Designing a nanobody against PqqD

An aspartate on a helix, with hydrophobic side chains and a lysine for neighbours, marks this site on the target, coenzyme PQQ synthesis protein D (PqqD) from Cytobacillus firmus. The binder is a nanobody (VHH). All structures and binding effects described here are inferred by computation, not observed in experiments.

Target sequence: MESLRKETKIQINDDVYISRNDHNQLIILNLNTSMYFGLDSVGAVFWEYIKKHENVNAIINQLIQHFNVGEPIIRKDLENLVTQLKNKELVKIVN

Starting nanobody: QVQLVESGGGLVQPGRSLRLSCAASGYPVSSYYMAWYRQAPGKQRELVASISPLGNTNYADSVKGRFTISRDNGKNTVYLQMNSLKPEDTAVYYCNVGYGGYWGQGTQVTVSS

Here is the predicted structure of the unmutated complex.
Amino acid sequence: MESLRKETKIQINDDVYISRNDHNQLIILNLNTSMYFGLDSVGAVFWEYIKKHENVNAIINQLIQHFNVGEPIIRKDLENLVTQLKNKELVKIVN
Amino acid sequence: QVQLVESGGGLVQPGRSLRLSCAASGYPVSSYYMAWYRQAPGKQRELVASISPLGNTNYADSVKGRFTISRDNGKNTVYLQMNSLKPEDTAVYYCNVGYGGYWGQGTQVTVSS
Repeated sequence: MESLRKETKIQINDDVYISRNDHNQLIILNLNTSMYFGLDSVGAVFWEYIKKHENVNAIINQLIQHFNVGEPIIRKDLENLVTQLKNKELVKIVN
Repeated sequence: QVQLVESGGGLVQPGRSLRLSCAASGYPVSSYYMAWYRQAPGKQRELVASISPLGNTNYADSVKGRFTISRDNGKNTVYLQMNSLKPEDTAVYYCNVGYGGYWGQGTQVTVSS
């Protein structure tokens, strides 16, 4: 599981194609590997804030406000999700 | 309209166990952050445990190893299993949905000899 510092940046890889269905679920295609990766509606919110913000501190603050919950559970969710996204070559971690 | 109903509180001796239930209506518990808070007389409400829609849990240090939060999607219910209860666990326990800020009415837990 990735341990994410406040200043850490999470960058979406250039060769990623995203499709969204009617239930706010995402299907993400890595064009280099041809693999699919799916996100449910909660995961889609995480993806949107990862895409919109350049560092972990900003992402966490937005997620806390969106879900109205404390940082520890949000940080755990973000770290788990980022690990999965990195393992699928959808994002990279820049320290 | 979200409604949360807590149950399972009571008077128990130290060292015993209780299981609290939070039955939710109006939305699936699997889609939201759910939490248990507690408030003792004269104290601020404090977070006890939370469970994320992504499956992660978090606990206050004072209850780690003794309490377990879980959910049953089929019954649309969140649970708090409280083992090895201590007098300092005495409080009204509240179920909470973070999104939207909904709270139940609370259930009293009293741990006394």

Numbering is sequential along each chain and follows no antibody scheme. In the starting model, that aspartate, D77, forms hydrogen bonds with the binder's Y33 in CDR1 and S52 and N56 in CDR2, while CDR3 meets the target around F67 and N68. Each trial is made from, and compared with, the best design so far, called the baseline.

Trial 1. What does G101L do in the binder's CDR3, where the glycine only grazes target N68? Result: The variant is expected to be a much weaker binder, and the baseline stands. No reliable bound pose emerges. So slight a contact does not explain the loss, but the loop may need glycine's small size or backbone freedom.

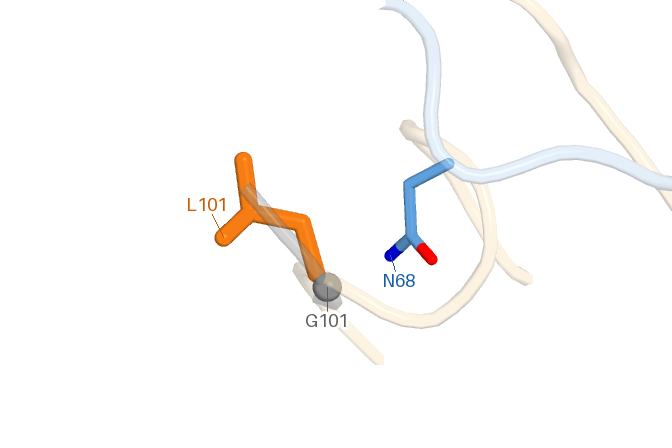
G101L is laid onto the baseline's pose near target N68, with the old residue in gray, the new one in orange and target residues in blue. Each close-up shows one of several predicted models, with close polar atoms joined by dashes; the discussion ignores those that don't recur across predictions.

Trial 2. Binder N56, in CDR2, lies against target K76 and hydrogen-bonds to D77. What follows from N56H? Result: A much weaker binder is expected, and the substitution is dropped. The complex cannot be modelled with confidence. The larger, rigid histidine ring may be unable to offer D77 a hydrogen bond in the space beside K76.

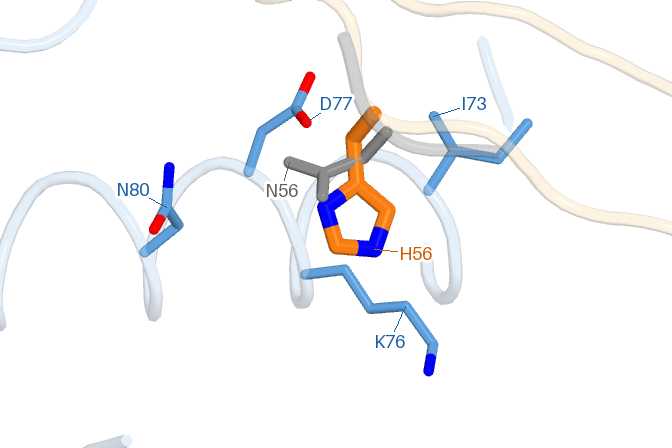
N56H is shown with target I73, K76, D77 and N80.

Trial 3. Binder Y33 rests against target F67, V69, I73, I74 and D77 and hydrogen-bonds to the aspartate, while binder P53 in CDR2 meets V42. How does Y33L+P53M fare? Result: This design is expected to be a much weaker binder and is set aside. Its placement on the target is uncertain. Leucine lacks the tyrosine's ring and hydroxyl, and methionine lacks proline's backbone restraint, so either substitution could be responsible.

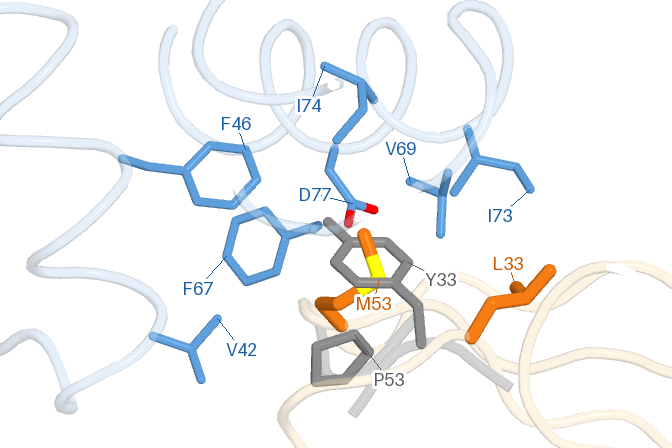
Y33L+P53M is shown with target V42, F46, F67, V69, I73, I74 and D77.

Trial 4. What happens with Y33G+N58F, which changes the same tyrosine along with a CDR2 asparagine that leans on target I73? Result: The pair is expected to give a far weaker binder, so the baseline holds. There is no dependable pose to inspect. Glycine probably leaves a gap where the ring covered the target's hydrophobic patch, though the phenylalanine's own effect is unknown.

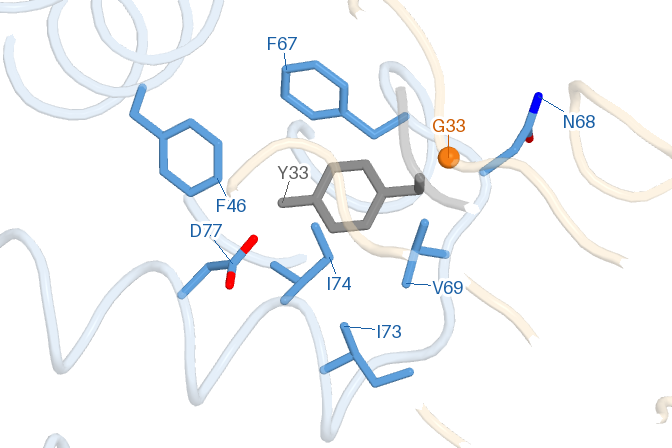
Y33G is shown with target residues including F67, V69, I73, I74 and D77.

Trial 5. Binder S52 touches target I73, binder N56 touches K76, and both hydrogen-bond to D77. What is the effect of S52I+N56K in CDR2? Result: The variant is expected to be a much weaker binder and is not kept. It finds no convincing pose. Isoleucine cannot replace the serine's hydrogen bond, and lysine, although opposite in charge to D77, may be too long or be repelled by K76.

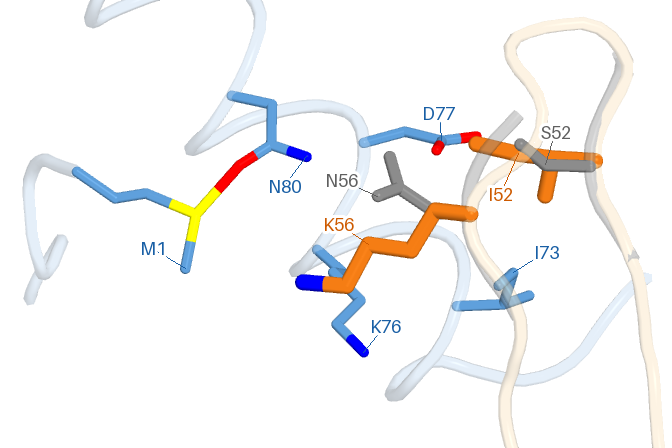
S52I+N56K is laid onto the baseline's pose near target I73, K76, D77 and N80.

Trial 6. What comes of I51L, at a binder CDR2 position with no persistent contact with the target? Result: The design is expected to be a stronger binder, and it becomes the baseline. L51 makes no lasting contact either, so the contacts do not explain the gain. Moving the side chain's branch point may help the loop settle within the nanobody.

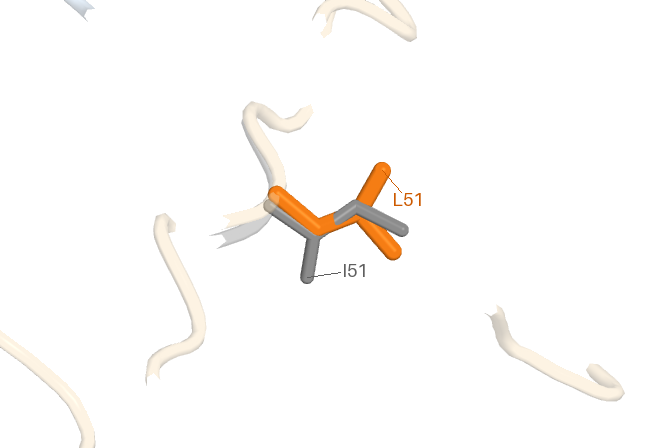
I51L is shown with no target residue near enough to draw.

Trial 7. Binder L54, in CDR2, nestles against target V42, F46 and D77. How does the design respond to L54S? Result: A much weaker binder is expected, and leucine stays. The variant cannot be placed reliably. Serine is short and polar, and probably fails to cover the nonpolar surface that V42 and F46 present.

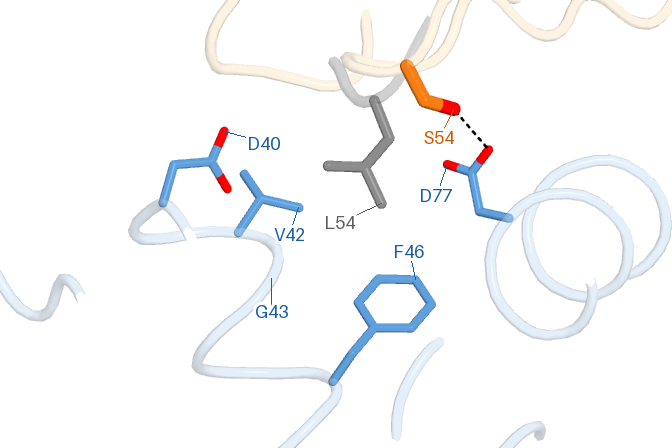
L54S is shown with target D40, V42, G43, F46 and D77.

Trial 8. Binder N56 contacts target K76 and hydrogen-bonds to D77, while Y99 in CDR3 bonds backbone to backbone with target F67. What does N56S+Y99K bring? Result: This variant is expected to be a stronger binder, and both substitutions join I51L in the baseline. S56 keeps the bond to D77, here without resting on K76, and K99 keeps the backbone bond, which needs no particular side chain. A compact hydroxyl may suit D77 better than an amide, but the gain cannot be assigned to either substitution alone.

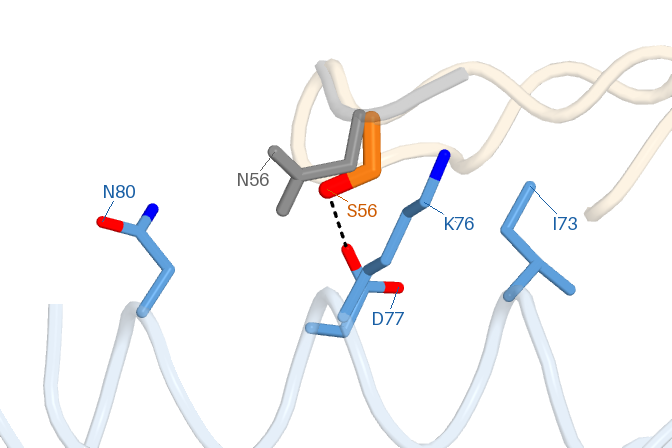
N56S is shown with target I73, K76, D77 and N80.

Trial 9. What about L54G+G101Y, which replaces the binder's leucine against target V42, F46 and D77 and its glycine at the edge of N68? Result: The design is expected to be a far weaker binder, leaving the baseline unchanged. No trustworthy complex is predicted. Substitutions at each position have already fared badly alone, so lost hydrophobic contact and a crowded CDR3 may both contribute.

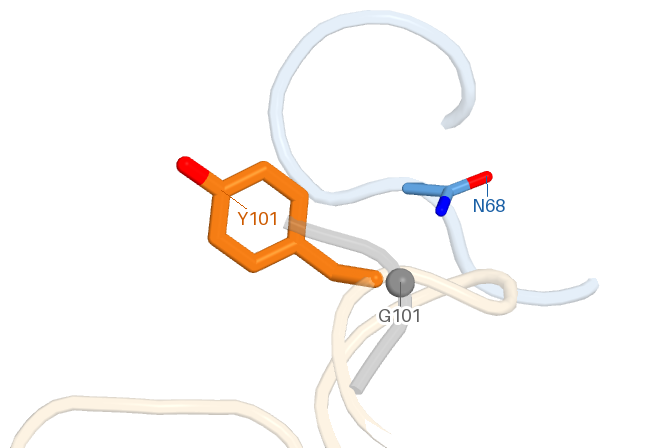
G101Y is laid onto the baseline's pose near target N68.

Trial 10. Binder P53 sits against target V42, and the backbone of G98 in CDR3 hydrogen-bonds to target N68. Where does P53S+G98Y lead? Result: It is expected to make a much weaker binder and is discarded. The binding arrangement is unresolved. Serine may loosen the CDR2 turn, or the tyrosine may be too bulky for CDR3's close approach to the target.

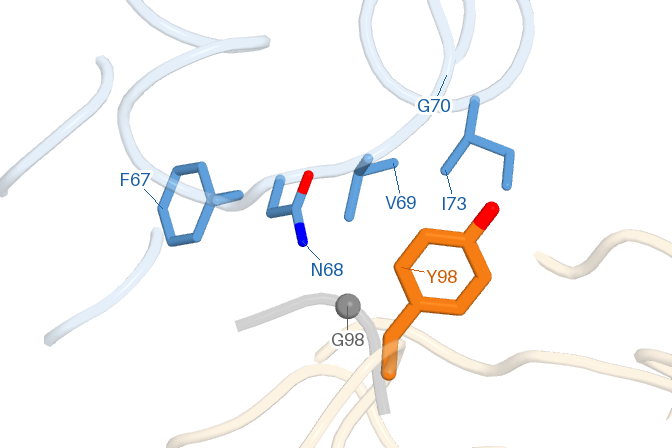
G98Y is shown with target F67, N68, V69, G70 and I73.

Trial 11. In CDR2, binder S50 just brushes target I73, while S52 lies against it and hydrogen-bonds to D77. What does S50T+S52D do? Result: The variant is expected to be a much weaker binder, and both serines remain. Modelling yields no credible pose. A likely cause is that D52 brings a negative charge to where D77 had a hydrogen-bond donor, although T50 is not tested separately.

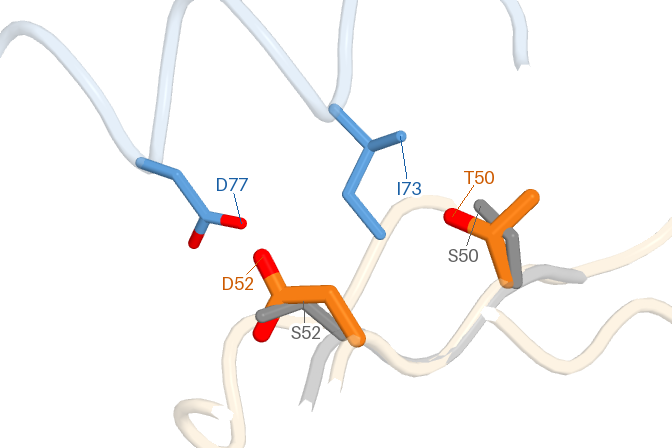
S50T+S52D is laid onto the baseline's pose near target I73 and D77.

Trial 12. How does S31H play out in the binder's CDR1, where the serine makes only glancing contact with target V42? Result: The design is expected to be about as strong a binder as the baseline, and the substitution is not carried forward. H31 likewise only skims V42. The position probably lies at the rim of the interface, with room for a ring but little for it to grip.

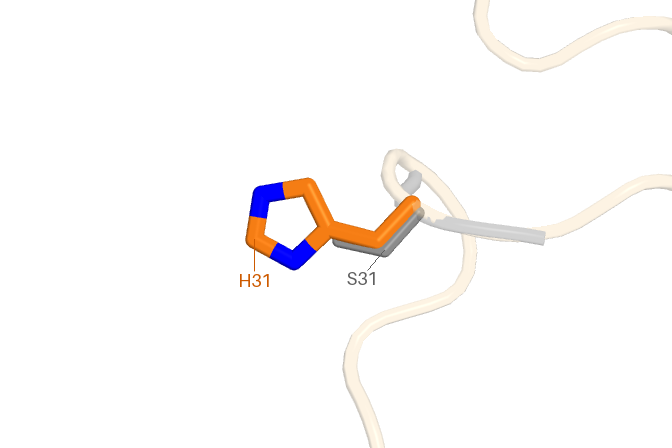
S31H is shown with no target residue close enough to include.

Trial 13. Binder S56 hydrogen-bonds to target D77, and the backbone of binder G98 to N68. What follows from S56N+G98T? Result: A weaker binder is expected, so the baseline stays. N56 bonds to D77 and regains contact with K76. T98 keeps the N68 bond, touches target V69 and hydrogen-bonds to the backbone of F67, while binder K99 loses its own backbone bond to F67. The threonine may shift CDR3 unfavorably, or asparagine may fit less well than serine; either way, added contacts need not mean a better design.

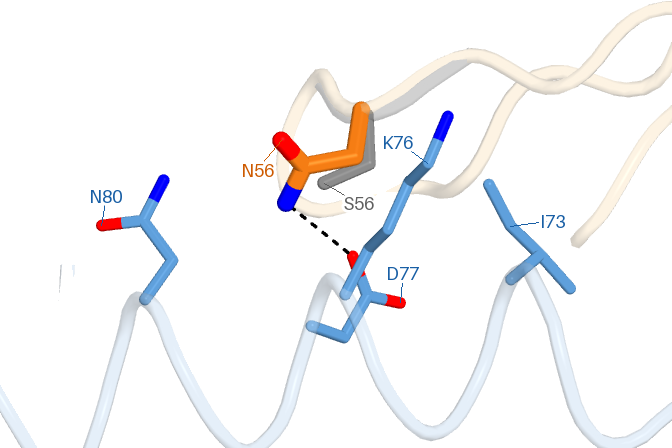
S56N is shown with target I73, K76, D77 and N80.

Trial 14. What is the effect of V29I, at a binder CDR1 position that has no consistent contact with the target? Result: The variant is expected to be neither a stronger nor a weaker binder, and valine is retained. I29 also stays out of steady contact, and its extra carbon is presumably accommodated without disturbing the interface.

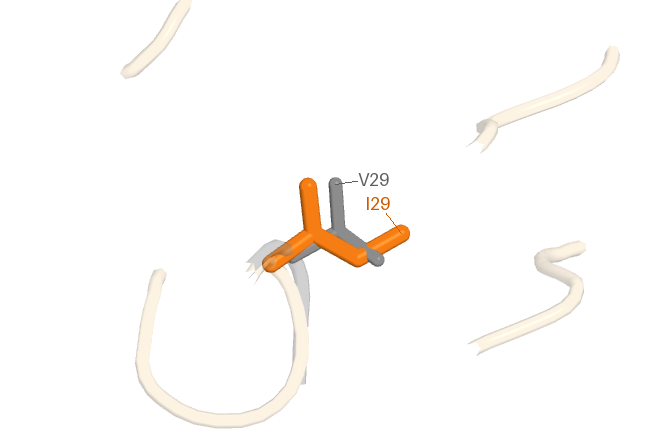
V29I is shown with no target residue within drawing range.

Trial 15. What does P53M do by itself, replacing the binder's proline beside target V42? Result: It is expected to give a much weaker binder, and proline stays. No pose can be assigned with confidence. This substitution is therefore damaging even with Y33 intact. Since methionine is also hydrophobic, proline probably contributes through its compact shape or its hold on the CDR2 turn, which would fit the P53S trial too.

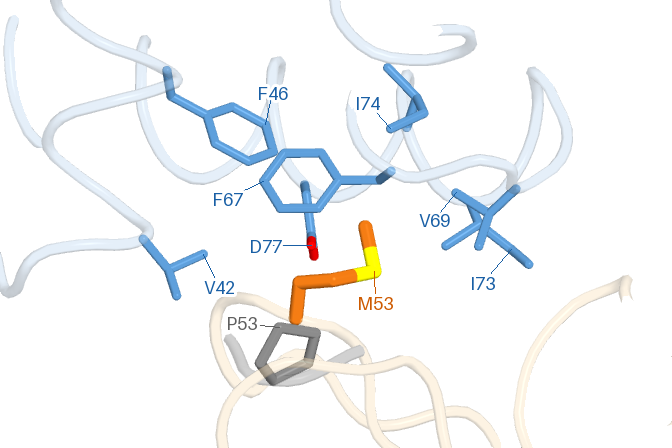
P53M is shown with target residues including V42, F46, F67 and D77.

Trial 16. Binder S50 scarcely reaches target I73, and binder N58 rests against it. How does S50E+N58I fare in CDR2? Result: The design is expected to be a stronger binder and becomes the baseline. E50 now presses against I73, and I58 covers both P72 and I73 on the target helix. Isoleucine plausibly suits this nonpolar surface, and glutamate may help through its longer reach, as it shows no salt bridge. Their separate shares are unknown.

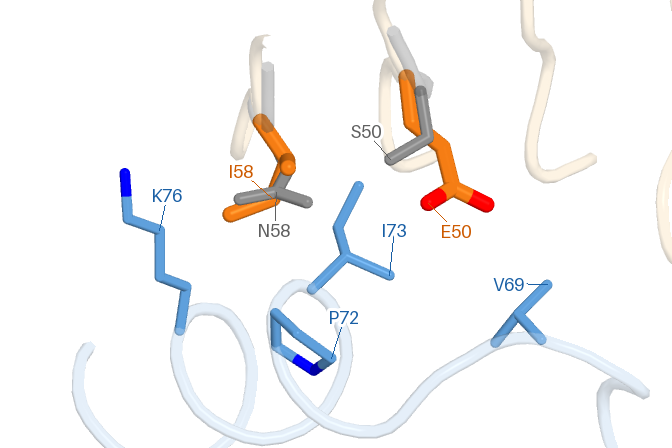
S50E+N58I is shown with target V69, P72, I73 and K76.

Trial 17. In this baseline, binder Y33 lies against target F67, V69, I73 and D77 and hydrogen-bonds to D77. What happens with Y33Q? Result: The variant is expected to be a much weaker binder, and tyrosine is kept. Q33 touches V69 and bonds to the backbone of target G70, losing the tyrosine's other contacts. Binder P53 moves from V42 to F67 and V69, and the backbone of binder L54 gains a bond to D77. This suggests that the interface slips without the aromatic ring to anchor it.

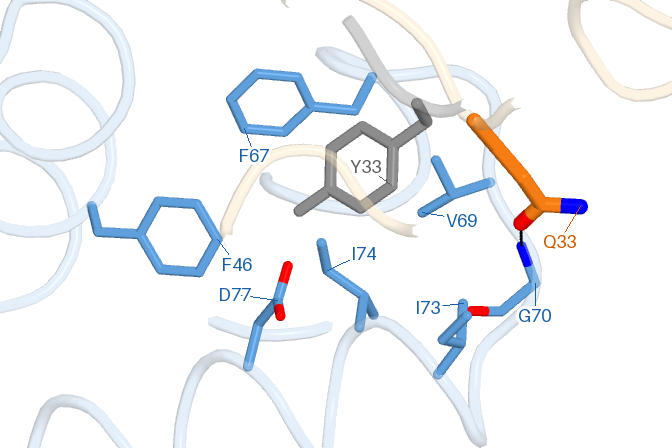
Y33Q is shown with target residues including F67, V69, G70, I73 and D77.

The best design overall comes from trial 16 and carries S50E+I51L+N56S+N58I+Y99K. It is expected to be a much stronger binder than the starting nanobody, and its interface is predicted with confidence.

Final nanobody: QVQLVESGGGLVQPGRSLRLSCAASGYPVSSYYMAWYRQAPGKQRELVAELSPLGSTIYADSVKGRFTISRDNGKNTVYLQMNSLKPEDTAVYYCNVGKGGYWGQGTQVTVSS

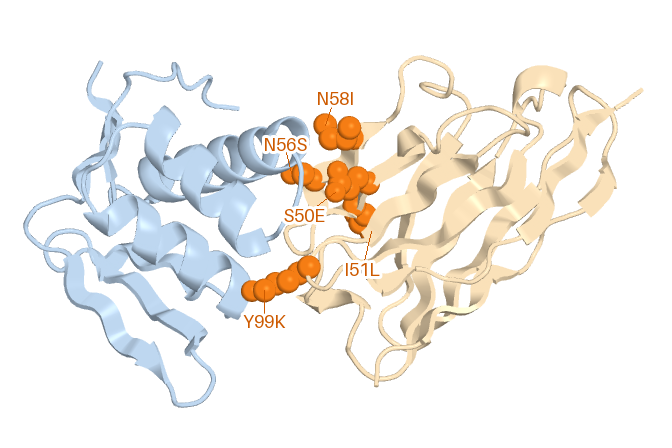
The final complex is shown with the target in pale blue, the binder in pale orange and the side chains that differ from the start as orange spheres.

What does this target want from a binder? The predictions favor neutral hydrogen-bond donors around target D77, with close packing on the nonpolar surface beside it. Binder Y33 does both, giving its hydroxyl to D77 and laying its ring against F67, V69 and I73. Small serines at binder positions 52 and 56 also bond to D77, and in the final model they touch I73 and K76 respectively.

On one side, the predictions favor the binder's rigid P53 against target V42 and its hydrophobic L54 against V42 and F46. On the other, they favor binder E50 and I58 as a pair over target I73, with I58 extending to P72. Backbone hydrogen bonds from binder T57 to target K76 and from binder G98 to target N68 complete the interface, and binder L51 appears to help indirectly.

The predictions argue against replacing the binder's Y33 or P53, shrinking L54, or placing a bulky side chain at 56 or 101. Less directly, since the evidence comes from paired substitutions, they also discourage an acidic or bulky nonpolar residue at 52 and the replacement of glycine at 98.